Improving a minibinder against a Bacillota JAB domain-containing protein

The target was a JAB domain-containing protein from Bacillota, possibly a single domain of it.

Target sequence: MIIDIGNKKIKINNDTLIPIYDYRQIRPNDCEAGGMLIGSIIRNSNDIVIEDLTLPIKEDIRSRVKYVRSEKHNELLEQKWIESQYTKMYFGEWHTHPQNNPFPSSQDIINWMNLMKKSKTEAEILVFLIAGNSSFKVWIGDRKRKTIHQIYGGDYSEFKMVR

Starting minibinder: MSIREEHVEFLARRYGSDEEIRRALEEFRRARTREEKKRALERLARVFFRKIEGGFPYRIFYELYEAVSSE

Modelled complex:
């Protein structure tokens, strides 16, 4: 999918959306899942392509209504950066909510603001995705302005997901 | 001065107060073959990843890798 935010475009590859869709909390005991959004900047523009993820690991804290990403994801990020010949970098976070149509909690907003302050990246914006069971939403965080805006909201029928 | 040398000088000027970074940069400068340079670049990258937080300079490592690969 491609999202135009005025001065740049953010592309999220369908291959990236498929694992997120598969982690949806469809069953009553499914825990929240999450990880890092990983991608690159297009060399001749400011456009961003989200093309990879980190996925839940056993060190993560997961419950029906909570996801806390372990710092061990930094080891995964480092490996992906080096193995991509230094092209893939951190661009933000994804996680699931048990609701059909997700909304960020107060804790989500606090966590996103902290990430914008301290994340290992030179990017001026971060991307945040929450996947509900019927729909998903995307925000950007502007690190200079310290603001968060929703830039996308829609359901999975807009994309061809493997069923 | 080559593009590689310009990037190394930039990293040395901005981050060279750290002894471990400075030593890894020197190792990269001394590497002779393309493969030695690629291995030294990876070691330098891992030192940076461990030590540098916000504002992490991802792009310059890609540019260094391109320069080494084209030599």
């Amino acid at each position: 999918m491609i999202i135009d935010i005025g001065n740049k475009k953010i592309k999220i590859n369908n291959d990236t959306l498929i694992p997120i869709y598969d982690y949806r909390q469809i069953r009553p005991n499914d825990c929240e899942a999450g990880g890092m959004l990983i991608g690159s900047i297009i060399r001749n523009s400011n456009d961003i392509v989200i093309e990879d993820l980190t996925l839940p690991i056993k060190e993560d804290i997961r419950s029906r209504v909570k996801y806390v990403r372990s710092e061990k994801h930094n080891e995964l990020l480092e490996q992906k950066w080096i193995e991509s010949q230094y092209t893939k970098m951190y661009f933000g976070e994804w996680h699931t909510h048990p609701q059909n149509n997700p909304f960020p909690s107060s804790q989500d907003i606090i966590n996103w603001m902290n990430l914008m302050k301290k994340s290992k990246t030179e990017a001026e914006i971060l991307v945040f995705l929450i996947a509900g069971n019927s729909s998903f939403k995307v925000w950007i965080g502007d690190r200079k302005r310290k603001t968060i805006h929703q830039i996308y909201g829609g359901d999975y029928s807009e994309f061809k997901m493997v069923r | 001065m080559s593009i590689r040398e310009e990037h190394v000088e930039f990293l040395a000027r901005r981050y060279g107060s750290d002894e471990e970074i400075r030593r890894a940069l020197e190792e990269f400068r001394r590497a002779r073959t393309r493969e030695e340079k690629k291995r030294a670049l990876e070691r330098l990258a891992r030192v940076f990843f461990r030590k540098i937080e916000g504002g992490f300079p991802y792009r310059i490592f890609y540019e260094l890798y391109e320069a080494v690969s084209s030599e």

All structures were computer models, and every effect on binding was predicted from their interfaces rather than measured.

Round 1. The binder mutations Phe49Tyr + Phe61Met were expected to hurt binding severely. In the parent, here the starting design, Phe49 on the third helix lay against the target's Asn74, Leu77, Glu78, Trp81 and Lys120. Phe61 on the fourth helix met the target's Trp81 and Tyr86. The variant could not be placed reliably, so its contacts were unknown. An added hydroxyl may have fitted poorly at 49, or methionine may have been a weak substitute for a flat ring at 61. The parent was kept.

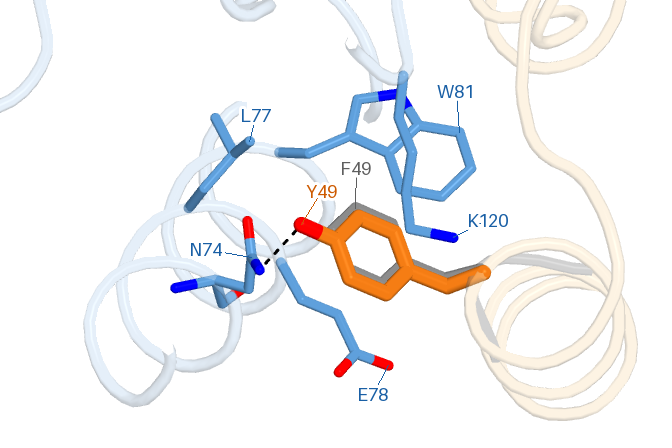
Phe49Tyr beside target Asn74, Leu77, Glu78, Trp81 and Lys120, with the old side chain gray, the new one orange and target residues blue. Each close-up shows one of several predicted models, with close polar atoms joined by dashes; a bond that most other predictions lack is treated as absent in the text.

Round 2. Glu53Ala + Phe56Ser, both in the binder loop between the third and fourth helices, were predicted to hurt. Glu53 had only grazed the target, as did alanine. Phe56 had rested on the target's Trp81, Lys120 and Thr121 and shared a backbone hydrogen bond with Glu122. Serine hydrogen-bonded to the backbone of Lys120 and Thr121 but gave up Trp81 and Glu122, while binder Phe49 and Tyr58 lost their hold on Lys120. The new polar contacts apparently did not make up for these losses, and neither mutation was retained.

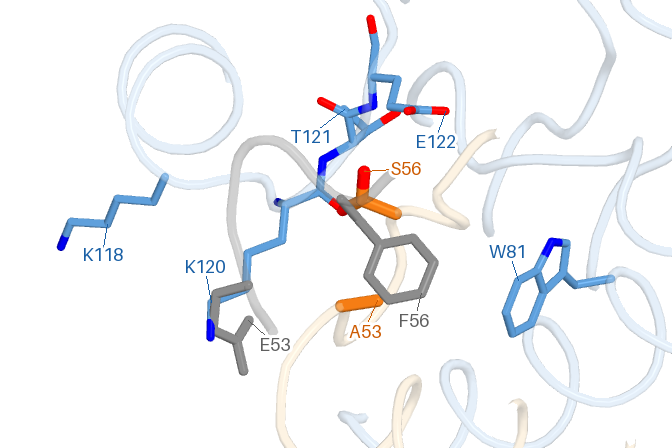
Phe56Ser + Glu53Ala with target Trp81, Lys118, Lys120, Thr121 and Glu122.

Round 3. With Tyr58Pro + Tyr65Met in the binder's fourth helix, the prediction was that binding would be badly hurt. Tyr58 had nestled among the target's Trp81, Met89 and Thr121, hydrogen-bonding to the Lys120 backbone and, through its own backbone, to Glu122. Tyr65 had leaned on the target's Gln85 and Tyr86 and hydrogen-bonded to Gln85. No dependable binding position emerged. Proline lacks both the aromatic ring and the backbone NH, and methionine has no hydroxyl, so either could have been responsible. The parent stayed.

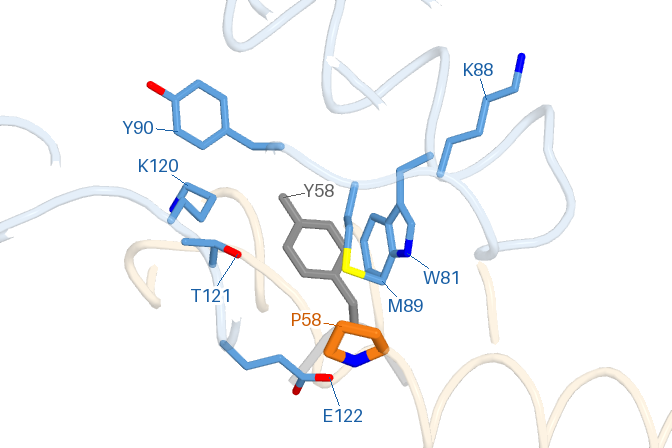
Tyr58Pro, laid onto the parent's pose, with target Trp81, Met89, Lys120, Thr121 and Glu122.

Round 4. Leu41Tyr + Arg59Tyr were expected to hurt a great deal and were discarded. At 41, on the binder's third helix, tyrosine touched the target's Tyr86 as leucine had. Arg59, on the fourth, had sat near the like-charged target Arg43 and made a backbone hydrogen bond to Glu122. Tyrosine removed that repulsion but only brushed Glu122. Binder Glu42 and Arg46 also came off the target's Ile82, and Ala45 off Tyr86, which suggested that the third helix was no longer well seated.

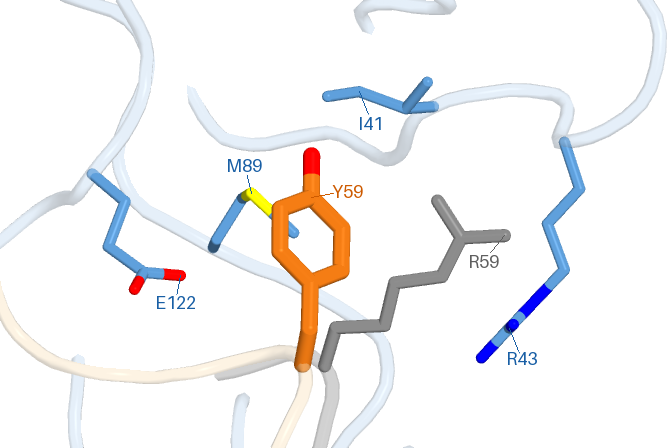
Arg59Tyr near target Ile41, Arg43, Met89 and Glu122.

Round 5. For Leu41Phe + Tyr58Met, the models indicated that binding would be hurt substantially. Phe41 still reached the target's Tyr86. Met58 touched the target's Met89 and Glu122, but lacked the tyrosine's hydrogen bonds and its contacts with Trp81 and Thr121. Binder Glu42, Phe49 and Phe61 each lost a contact as well. A flexible, nonpolar chain probably could not replace a ring that both filled space and anchored a hydroxyl, although Phe41 may have contributed. The parent was unchanged.

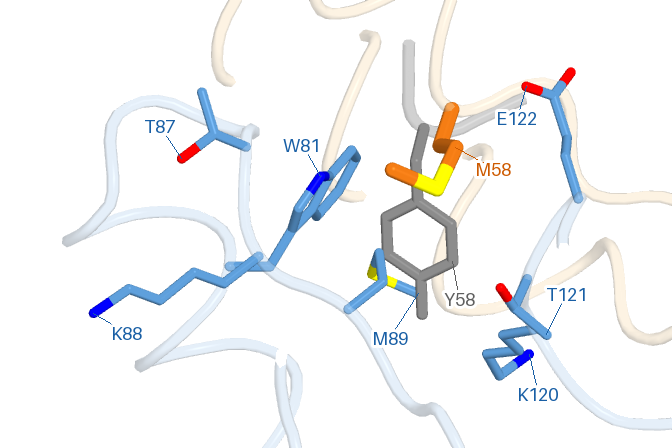
Tyr58Met among target Trp81, Met89, Lys120, Thr121 and Glu122.

Round 6. Arg46His + Phe56Leu were predicted to hurt, so the parent remained. Arg46, on the binder's third helix, had formed a salt bridge with the target's Glu78 and touched Ile82. Histidine, shorter and mostly neutral, exchanged the bridge for a hydrogen bond and missed Ile82. Leu56 retained only Trp81 of the phenylalanine's target partners. Binder Tyr15 and Ile52 gained contact with the target's Lys120, and Phe49 gained a backbone hydrogen bond to Asn74, but Leu41, Glu42 and Ala45 withdrew from the target's Tyr86 and Ile82. The trade seemed unfavorable overall.

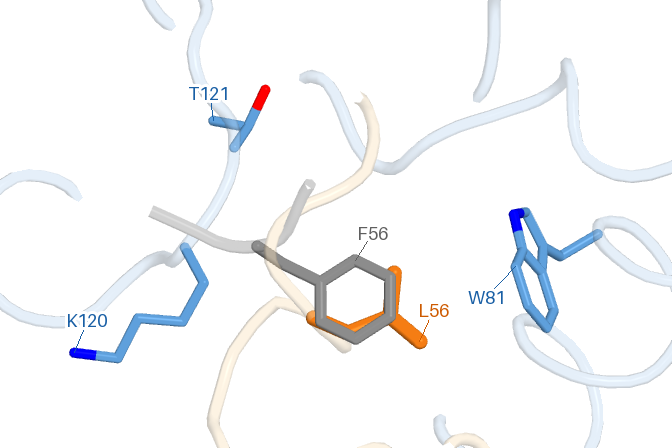
Phe56Leu beside target Trp81, Lys120 and Thr121.

Round 7. The pair Tyr58Val + Arg59Tyr was expected to hurt heavily. The binder shifted on the target: Val58 now met Met113, Met116 and the stretch from Lys146 to Ile148, while Tyr59 lay against Lys117 and Lys146. Binder Tyr65 lost its hydrogen bond to the target's Gln85. Valine was plausibly too small to hold Tyr58's place beside the target's Trp81, though Tyr59 had also been part of the setback in round 4. Both mutations were dropped.

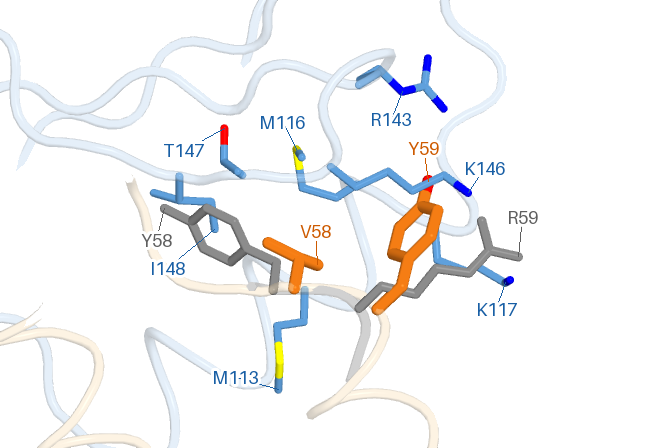
Tyr58Val + Arg59Tyr, with the old binder laid onto the new pose, near target Met113, Met116, Lys117, Lys146 and Ile148.

Round 8. Glu42Met + Tyr58Met were likewise predicted to hurt greatly, leaving the parent in place. Glu42, on the binder's third helix, had touched the target's Ile82 and made a backbone hydrogen bond to Tyr86. The variant's placement was too uncertain to read contacts from. Proline, valine and methionine at 58 had now all accompanied large predicted losses, pointing to a need for tyrosine's ring and hydroxyl, although none was tested alone.

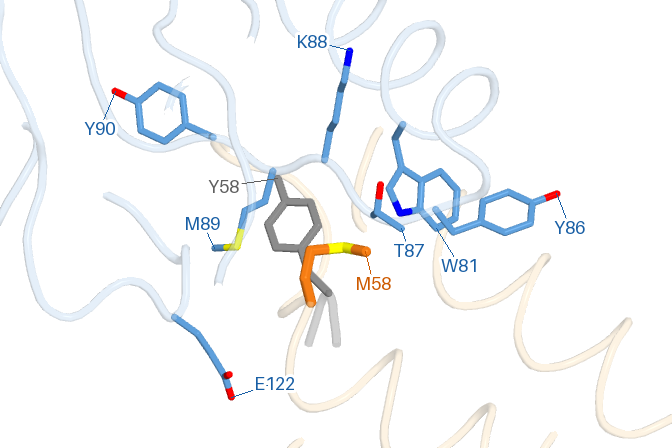
Tyr58Met with target Trp81, Tyr86, Thr87, Met89 and Glu122.

Round 9. Leu41Met + Phe56Tyr were expected to hurt markedly and were not kept. Met41 still touched the target's Tyr86, and Tyr56 still covered Trp81, Lys120 and Thr121. The only visible loss was the backbone hydrogen bond from position 56 to the target's Glu122. The contacts did not explain so large an effect.

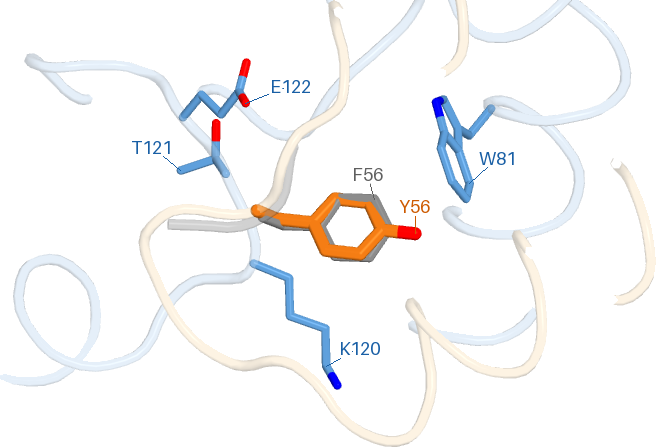
Phe56Tyr against target Trp81, Lys120, Thr121 and Glu122.

Round 10. Ala31Lys + Glu53Asn were expected to help. Position 31, in a binder loop, had no lasting contact with the target as either residue. Glu53 had merely skimmed the target loop from Lys118 to Thr121, whereas Asn53 hydrogen-bonded to Lys120. A shorter, neutral amide may have suited this close approach better than a long acidic chain. That bond was the likelier explanation, but an indirect effect of Lys31 could not be excluded. This variant became the parent.

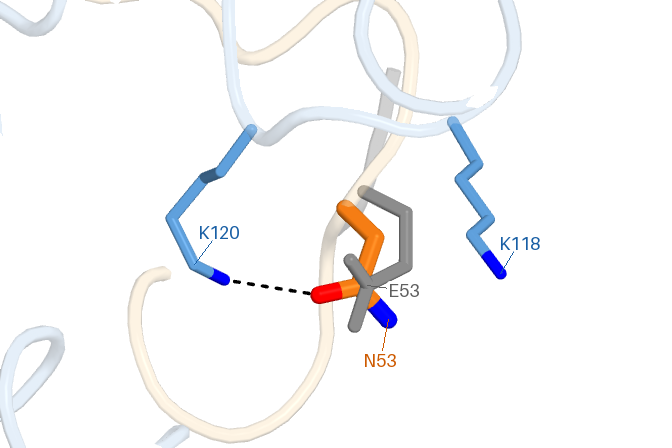
Glu53Asn beside target Lys118 and Lys120.

Round 11. Arg59Ala + Tyr62Phe, both in the binder's fourth helix, were predicted to hurt sharply. In the parent, Arg59 made its backbone hydrogen bond to the target's Glu122, and Tyr62 lay on Tyr86 and Thr87. The variant docked differently, with Ala59 at the target's Lys146 and Phe62 against Met113, Lys117 and Lys118. Removing polar groups from this face may have left its position less well defined. The round 10 design remained the parent.

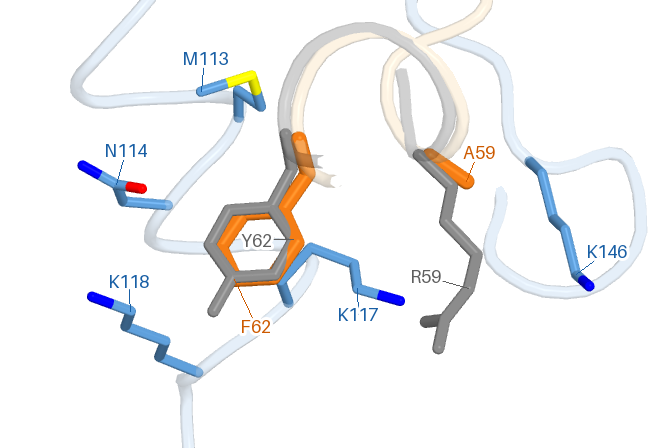
Tyr62Phe + Arg59Ala, with the old binder laid onto the new pose, near target Met113, Lys117, Lys118 and Lys146.

Round 12. In the binder loop, Gly55Ala + Pro57Glu were expected to hurt considerably and were rejected. Gly55 had shared a backbone hydrogen bond with the target's Thr121; alanine touched Trp81 instead. Pro57 had lightly contacted the target's Glu122, and glutamate placed a like charge beside it. Binder Phe49 and Ile52 also lost their backbone bonds to the target's Lys120. Glycine permits unusual backbone angles and proline restricts them, so replacing both probably reshaped the loop, with repulsion perhaps adding to the cost.

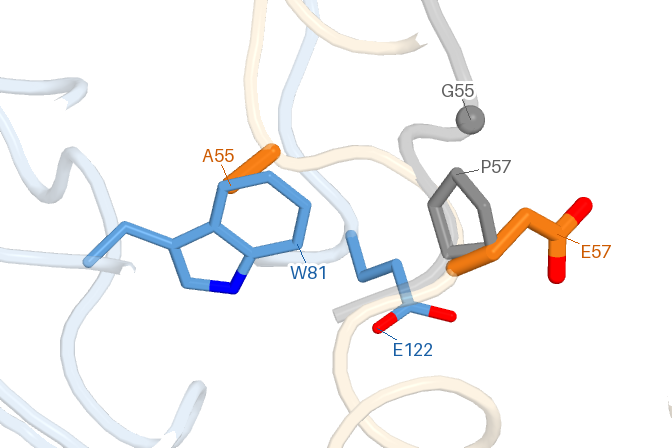
Gly55Ala + Pro57Glu, with the old binder laid onto the new pose, near target Trp81 and Glu122.

Round 13. For Lys38Leu + Tyr62Arg, the prediction was that they would help. Position 38, on the binder's third helix, stayed out of regular contact with the target. Arg62 preserved the tyrosine's contacts with the target's Tyr86 and Thr87 and added a hydrogen bond to the backbone of Ile41. Its long chain could evidently lie along the surface while its tip reached a further partner, which may have outweighed the nearness of the target's positive Arg43. The share due to Leu38 was not isolated. Both mutations joined those of round 10 in the new parent.

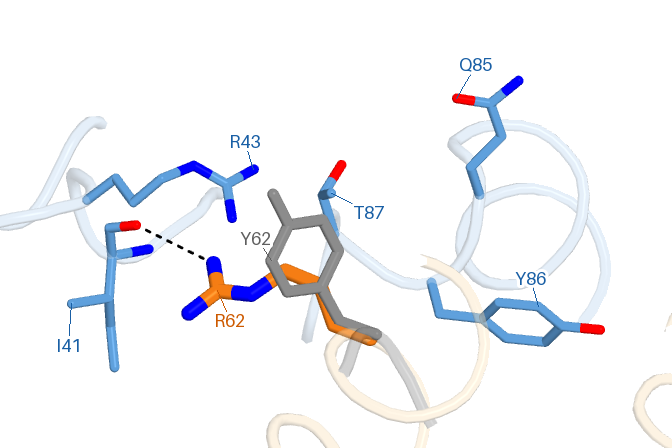
Tyr62Arg with target Ile41, Arg43, Tyr86 and Thr87.

Round 14. Glu42Tyr + Phe49Lys were predicted to hurt severely, and the parent was kept. No trustworthy model of the complex was obtained. Glu42 had touched only the target's Ile82 in this parent, whereas Phe49 had spanned its helix from Asn74 to Trp81 and reached Lys120. Putting a flexible, charged chain against the target's Leu77 and Trp81 was a plausible cause, though Tyr42 could also have mattered.

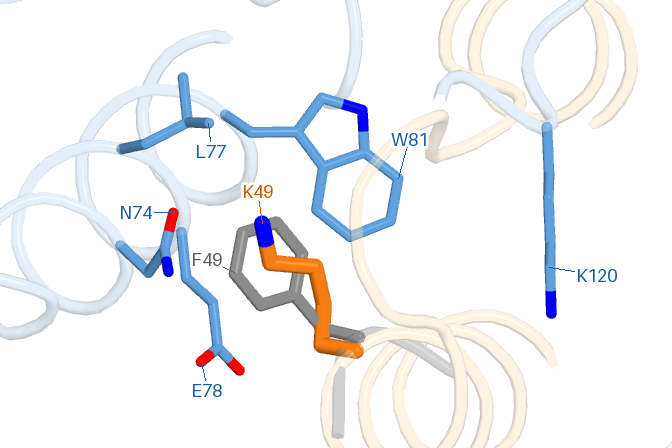
Phe49Lys among target Asn74, Leu77, Glu78, Trp81 and Lys120.

Round 15. With Arg59Trp + Phe61Gln, binding was again expected to be badly hurt. This variant also found no reliable position. Polar glutamine may have been a poor replacement for the ring that met the target's Trp81 and Tyr86, much as methionine may have been in round 1. Tryptophan, like tyrosine and alanine before it, removed the arginine whose backbone bonded to the target's Glu122. Neither mutation was carried forward.

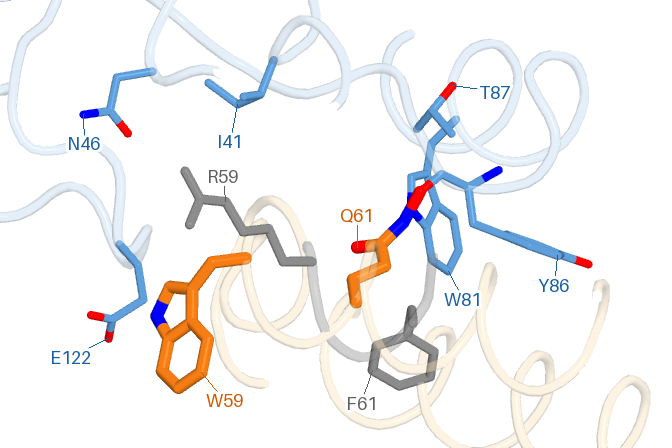
Phe61Gln + Arg59Trp near target Ile41, Trp81, Tyr86, Thr87 and Glu122.

Round 16. Phe49Trp + Phe56Tyr were expected to hurt greatly, and the parent stood. Trp49 kept the target's Leu77, Glu78 and Trp81 but lost Asn74 and Lys120, and Tyr56 kept only Trp81. The binder loop let go of the target's Lys120 and Thr121, losing the hydrogen bonds from Ile52, Asn53, Gly55 and position 56. Both sites seemed to depend on phenylalanine's particular shape, since larger, smaller and more polar replacements had all appeared in poorer designs.

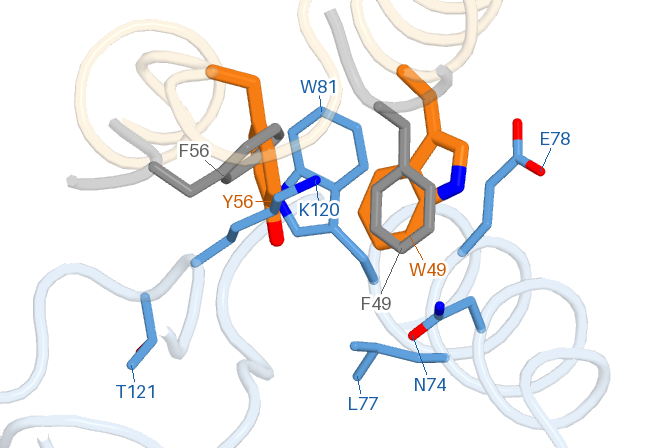
Phe49Trp + Phe56Tyr with target Asn74, Leu77, Glu78, Trp81, Lys120 and Thr121.

The best design overall came from round 13 and carried Ala31Lys + Lys38Leu + Glu53Asn + Tyr62Arg. It was predicted to bind better than the start, with a confidently modelled interface.

Final minibinder: MSIREEHVEFLARRYGSDEEIRRALEEFRRKRTREEKLRALERLARVFFRKINGGFPYRIFRELYEAVSSE

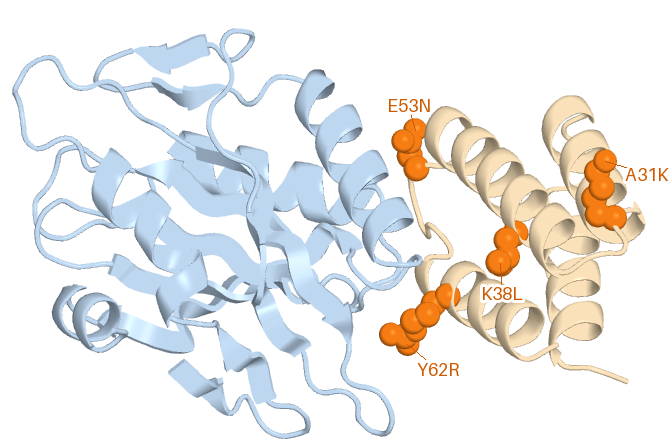
The final complex, with the target pale blue, the binder pale orange and the side chains that differ from the start as orange spheres.

The predictions favored an aromatic core around the target's Trp81: binder Phe49, Phe56 and Phe61 for nonpolar contact, and Tyr58 for both contact and a hydrogen bond to the Lys120 backbone. They also favored keeping binder Gly55 and Pro57 in the loop that bonded to the target's Lys120 and Thr121, with a short amide at 53.

Around that core, the preferred design retained binder Leu41, Ala45 and Tyr65 against the target's Tyr86, Arg46 paired with Glu78, and Arg59 beside Glu122. At 62 the models favored arginine, able to reach the target's Ile41 backbone, while binder Glu66 formed a salt bridge with the nearby target Arg43. They argued against replacing the core rings, even conservatively, altering the loop's glycine and proline, or placing an acid next to the target's Glu122. Because every round changed two residues, these preferences remained inferences about individual positions.